A histidine sits amid the binding site on the lichenan-specific phosphotransferase enzyme IIA component from Bacillota, offering a ring to pack against and nitrogens for hydrogen bonds. Around it, the target's helices display leucines, isoleucines and a valine, along with polar and charged residues.

The target sequence: MDEQEQIVINLIVNAGSARSSAIEAIQYAKAGDMEKANESLQQAKESVNEAHHSQTEMIQAEIRGEKTPLNLLMVHAQDHLMTSLVVIDLAQEFIDIYEKVNNK

The starting design, an 85-residue minibinder: HNYANTPAARVEHARLLKLYKIFRRYAEEEGDTEKVKNIEEALADAEANPEYDPNYVYLTLAFIYLGFTFEESKKLAAETMAAAQ

Nothing here comes from an assay: every structure and every effect on binding is a model's prediction. Each variant makes replacements in the best binder so far, the incumbent, and is compared with it.

## Position 26

What follows from Y to Q at position 26, where the binder's first helix meets target L72? Predicted affinity is much higher, and this variant becomes the incumbent. Q26 still rests against L72, so the contacts don't explain the gain; a flexible polar side chain may simply fit better.

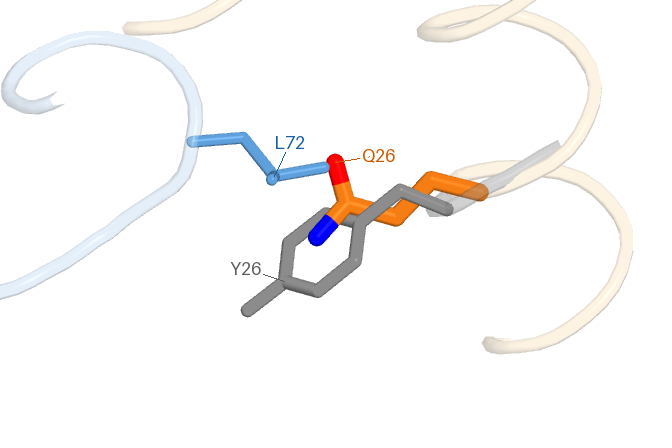
Y to Q at position 26 beside target L72, with the old side chain gray, the new one orange and the target blue. The close-ups each come from a single predicted structure, whose polar contacts are dashed; the discussion ignores those that don't recur across predictions.

## Position 23

One turn away, binder F23 lies against target L72 and L73. How does F to N at position 23 fare? It comes out far behind in the prediction, with no reliable binding pose. Small, polar asparagine probably cannot cover two leucines as the ring does.

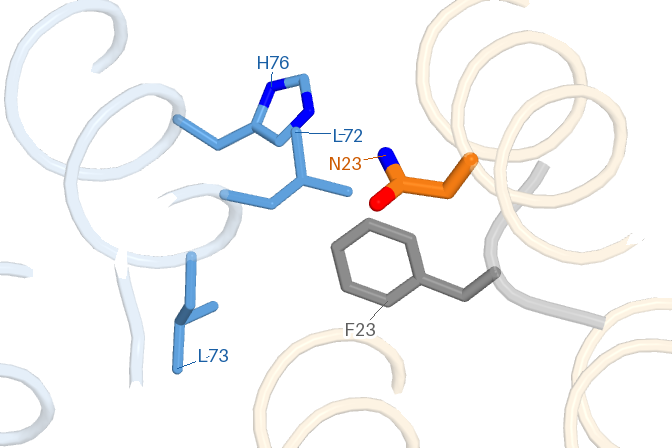
F to N at position 23, with target L72, L73 and H76.

## Positions 58, 66 and 80

What about Y to Q at position 58, L to F at 66 and T to I at 80? In helix 3, Y58 touches target I12, H76 and H80 and hydrogen-bonds to H76 and the A77 backbone, while L66 meets target E5, I9 and L73. T80, in helix 4, touches target V13.

The set is expected to reduce affinity sharply. The binder cannot be placed with confidence, and no single replacement can be blamed.

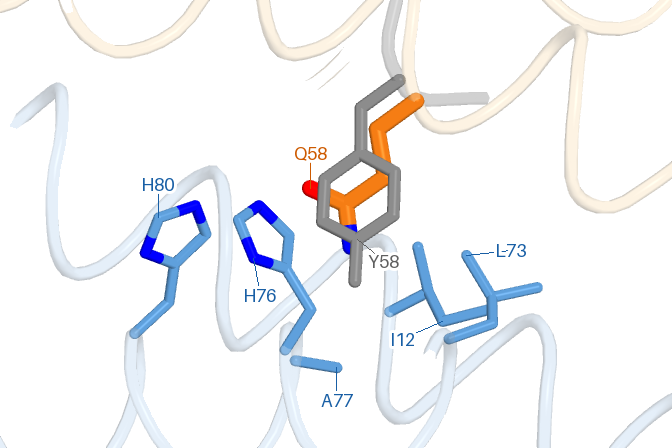
Y to Q at position 58, with target I12, H76, A77 and H80.

## Positions 1, 26 and 63

Binder H1 touches target Q27 and Y28, Q26 meets target L72, and F63 covers target M1 and I9. What comes of H to Y at position 1, Q to L at 26 and F to T at 63? Predicted affinity is far lower, and the pose is uncertain. Losing the ring at 63 is one possible cause.

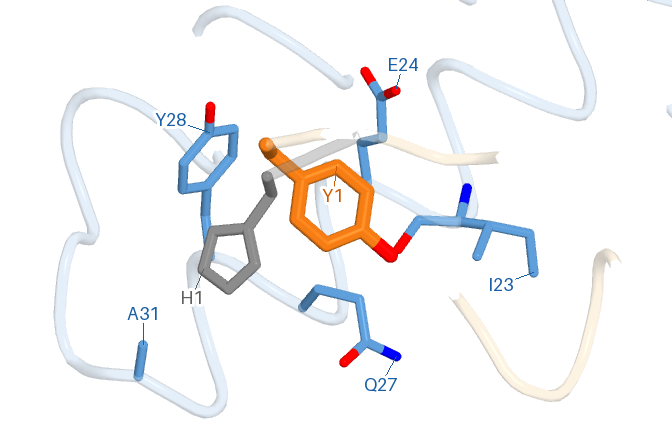
H to Y at position 1, overlaid on the incumbent's pose near target Q27 and Y28.

## Positions 26 and 63

How do Q to E at position 26, beside target L72, and F to Y at 63, over target M1 and I9, compare? The pair comes out ahead in the prediction and is carried forward. Both positions keep their partners, while binder H1 gains a backbone hydrogen bond to target Y28 and binder F68 reaches target M1. Similar shapes may preserve the packing, though neither replacement is tested alone.

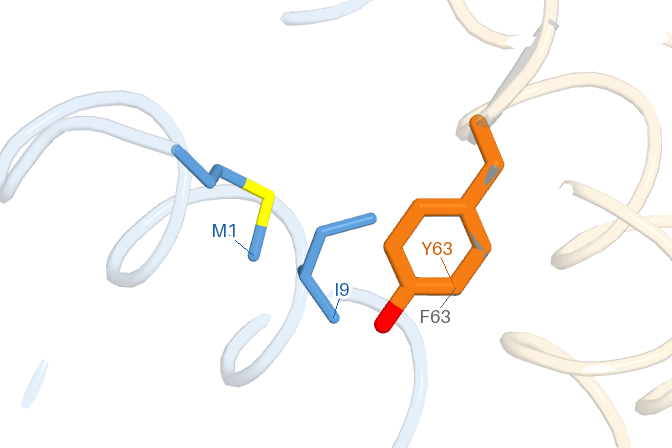
F to Y at position 63, with target M1 and I9.

## Position 65

In helix 3, binder Y65 leans on target N71 and L73. What does Y to V at position 65 do? It is expected to reduce affinity. Valine touches target L70 instead, and binder E26, Y58 and A62 lose interactions with target L72, H76 and L73, respectively, although binder E12 gains hydrogen bonds to target H76 and H80. The larger ring may help seat the whole binder.

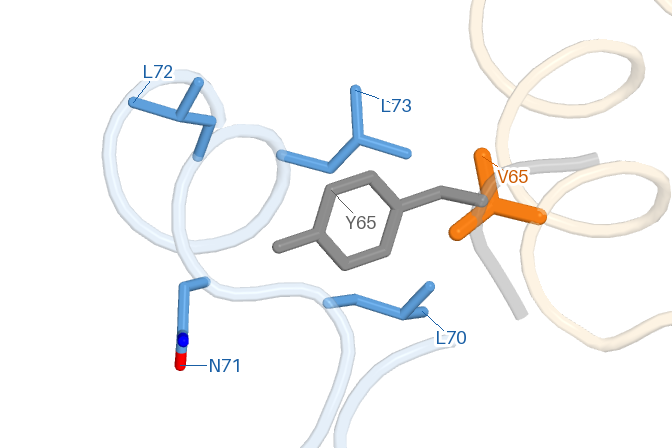
Y to V at position 65, with target L70 through L73.

## Positions 23, 26 and 66

Between them, binder F23, E26 and L66 cover target L72, L73, E5 and I9. What happens with F to L at position 23, E to F at 26 and L to I at 66? The variant falls far behind in the prediction and lacks a dependable pose. All three new residues are hydrophobic, suggesting that greasiness alone is not enough here.

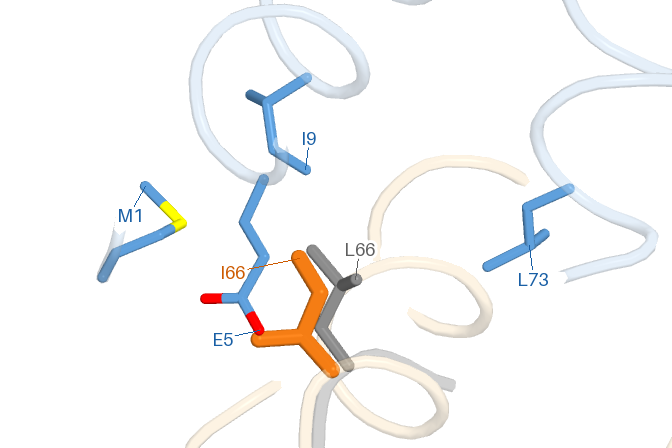
L to I at position 66, with target M1, E5, I9 and L73.

## Positions 58 and 62

Binder Y58 hydrogen-bonds to target H76, and A62, a turn along, touches target L73. Where do Y to H at position 58 and A to Y at 62 lead? Predicted affinity is much lower, with no trustworthy arrangement of the complex. Tyrosine may crowd the space alanine occupies, but the change at 58 could also matter.

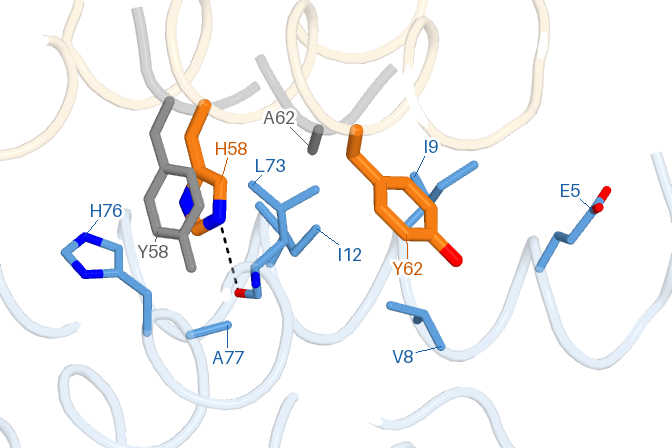
Y to H at position 58 and A to Y at 62, with target I9, I12, L73 and H76.

## Positions 3 and 12

In the binder's opening loop, Y3 lies across target S20, I23 and E24, with a backbone hydrogen bond to E24. Binder E12 only grazes target R19 and H80. What is the effect of Y to F at position 3 and E to R at 12?

They are expected to reduce affinity greatly, and the binding mode is unresolved. An arginine near target R19 could be repelled, though the lost hydroxyl cannot be ruled out.

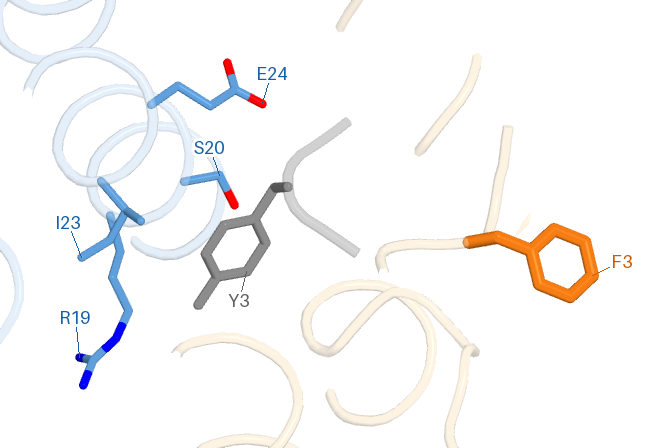
Y to F at position 3, overlaid on the incumbent's pose near target S20, I23 and E24.

## Positions 12 and 59

What if E to Y at position 12, near target R19 and H80, accompanies L to W at 59, which sits on target I12 and V13? This variant comes out far behind in the prediction, without a convincing pose. Tryptophan may be too bulky against the target helix, but its effect is not isolated.

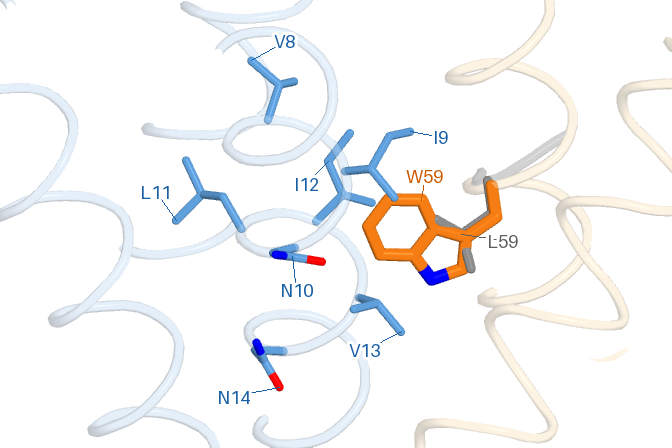
L to W at position 59, overlaid on the incumbent's pose near target I12 and V13.

## Positions 2, 58 and 66

Binder N2 brushes target E24, Y58 spans target I12, H76, A77 and H80, and L66 meets target E5, I9 and L73. How do N to S at position 2, Y to D at 58 and L to F at 66 fare?

Predicted affinity is higher, and all three enter the incumbent. S2 remains peripheral. D58 keeps I12 and the hydrogen bond to H76, F66 adds target V8, and binder N55 gains a hydrogen bond to the backbone of target G16. A short carboxylate apparently can partner the histidine in place of a ring, though the source of the gain is unclear.

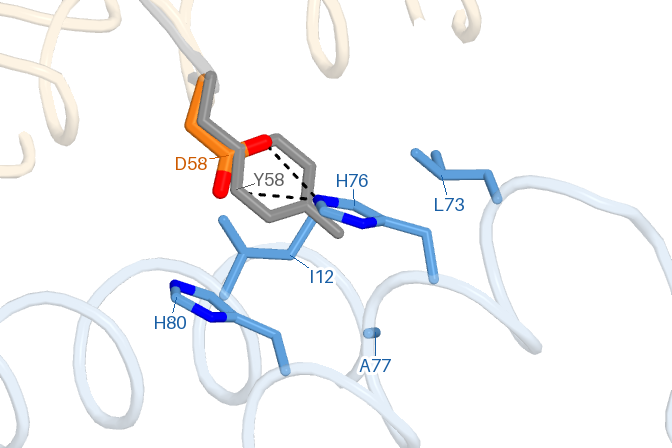
Y to D at position 58, with target I12, H76, A77 and H80.

## Positions 63 and 81

Binder Y63 covers target M1 and I9, while M81 skims target V13. What results from Y to T at position 63 and M to H at 81? Predicted affinity is lower. T63 hardly reaches its partners, H81 makes no lasting contact, and binder L59 loses target I12. Threonine is plausibly too short for this patch, although H81 may contribute.

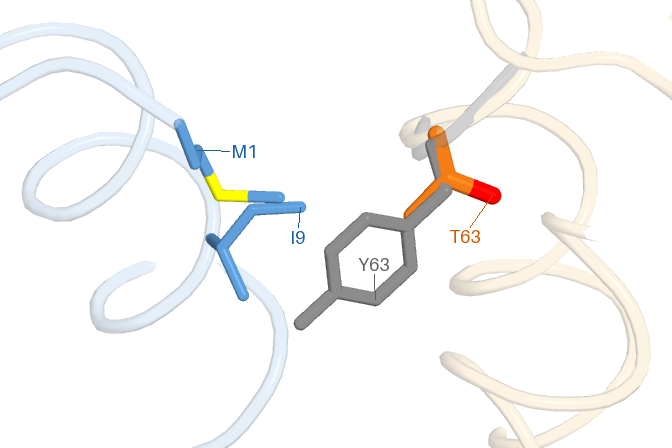
Y to T at position 63, with target M1 and I9.

## Positions 66 and 80

Binder F66 touches target E5, V8, I9 and L73, and T80 touches target V13. What about F to L at position 66 with T to W at 80? The pair is expected to enhance affinity and is kept.

W80 spans target I9 and V13, while L66 gives up V8. Binder N55 loses its hydrogen bond to target G16, and D58 loses target I12. Broader hydrophobic coverage by tryptophan may outweigh those losses, but the return to leucine could also help.

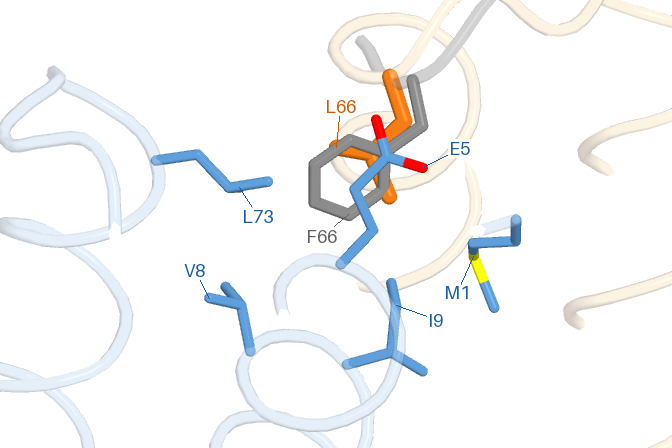
F to L at position 66, with target E5, V8, I9 and L73.

## Positions 26 and 57

Binder E26 lies against target L72, whereas V57 has no regular partner on the target. How do E to L at position 26 and V to L at 57 compare? They come out behind in the prediction. L26 still meets L72, L57 stays off the interface, and binder D58 gains a hydrogen bond to target H80. These contacts leave the decline unexplained.

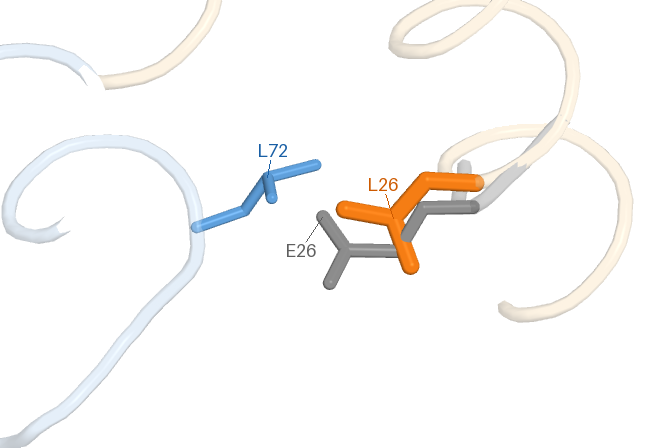
E to L at position 26, with target L72.

## Positions 66 and 68

What follows from L to F at position 66, against target E5, I9 and L73, plus F to R at 68, a loop residue just reaching target M1? Predicted affinity is lower. R68 forms a salt bridge with E5, but F66 trades I9 for target Q4 and V8, and binder Y63 moves from M1 to E5. The charge pair may not repay the disturbed hydrophobic packing.

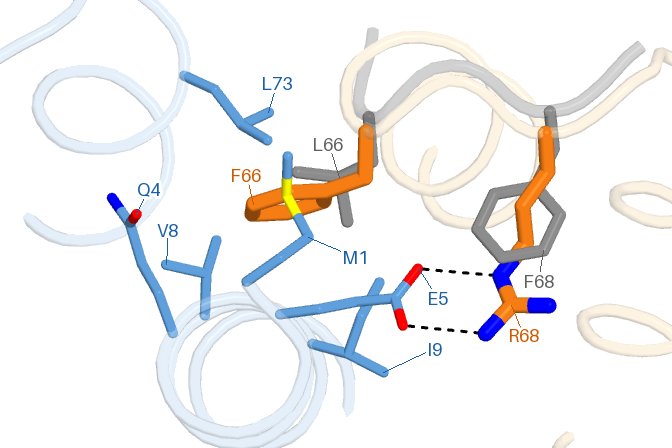
L to F at position 66 and F to R at 68, with target M1, Q4, E5, V8, I9 and L73.

## Positions 15, 26 and 80

Binder R15 sits near the like charge of target R19, E26 touches target L72, and W80 covers target I9 and V13. What comes of R to S at position 15, E to I at 26 and W to L at 80?

The variant lands far behind in the prediction. S15 makes no stable contact, I26 keeps L72, and L80 reaches only V13, while binder N55 and F68 regain interactions with target G16 and M1. Less coverage of I9, or lost polarity at 26, may outweigh any relief from repulsion.

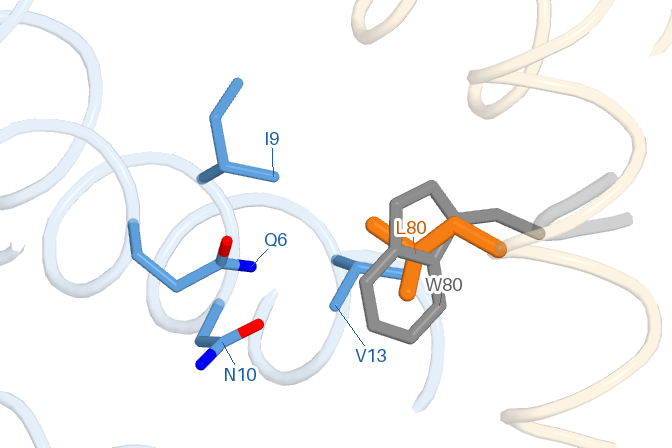
W to L at position 80, with target Q6, I9, N10 and V13.

## The design and its interface

The best design overall is the variant that introduces W80. It differs from the start by S2, E26, D58, Y63 and W80, with much higher predicted affinity and a confidently modelled interface.

Its sequence: HSYANTPAARVEHARLLKLYKIFRREAEEEGDTEKVKNIEEALADAEANPEYDPNYVDLTLAYIYLGFTFEESKKLAAEWMAAAQ

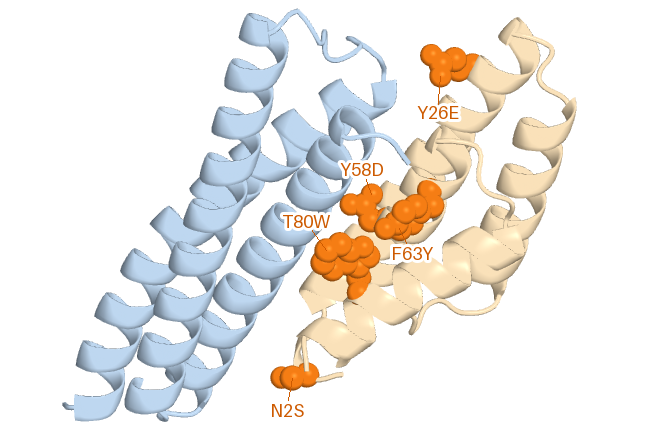
The final complex, with the target pale blue, the binder pale orange and side chains that differ from the start as orange spheres.

The predictions favor hydrophobic coverage of two neighboring patches. Binder L59, L66 and the rings of Y63 and W80 cover target M1, I9, I12 and V13, while aromatic F23 and Y65 cover target L72 and L73. Binder L19 and D58 meet target H76, with D58 supplying a hydrogen bond. Binder Y3 and N55 add hydrogen bonds to target E24 and S20, and position 26 does best with glutamine or glutamate.

The clearest predicted costs come from exchanging the rings at 23 and 65 for small side chains. On the weaker evidence of combined replacements, the predictions also favor avoiding bulky rings at 59 and 62, threonine at 63, arginine at 12 and hydrophobic residues at 26.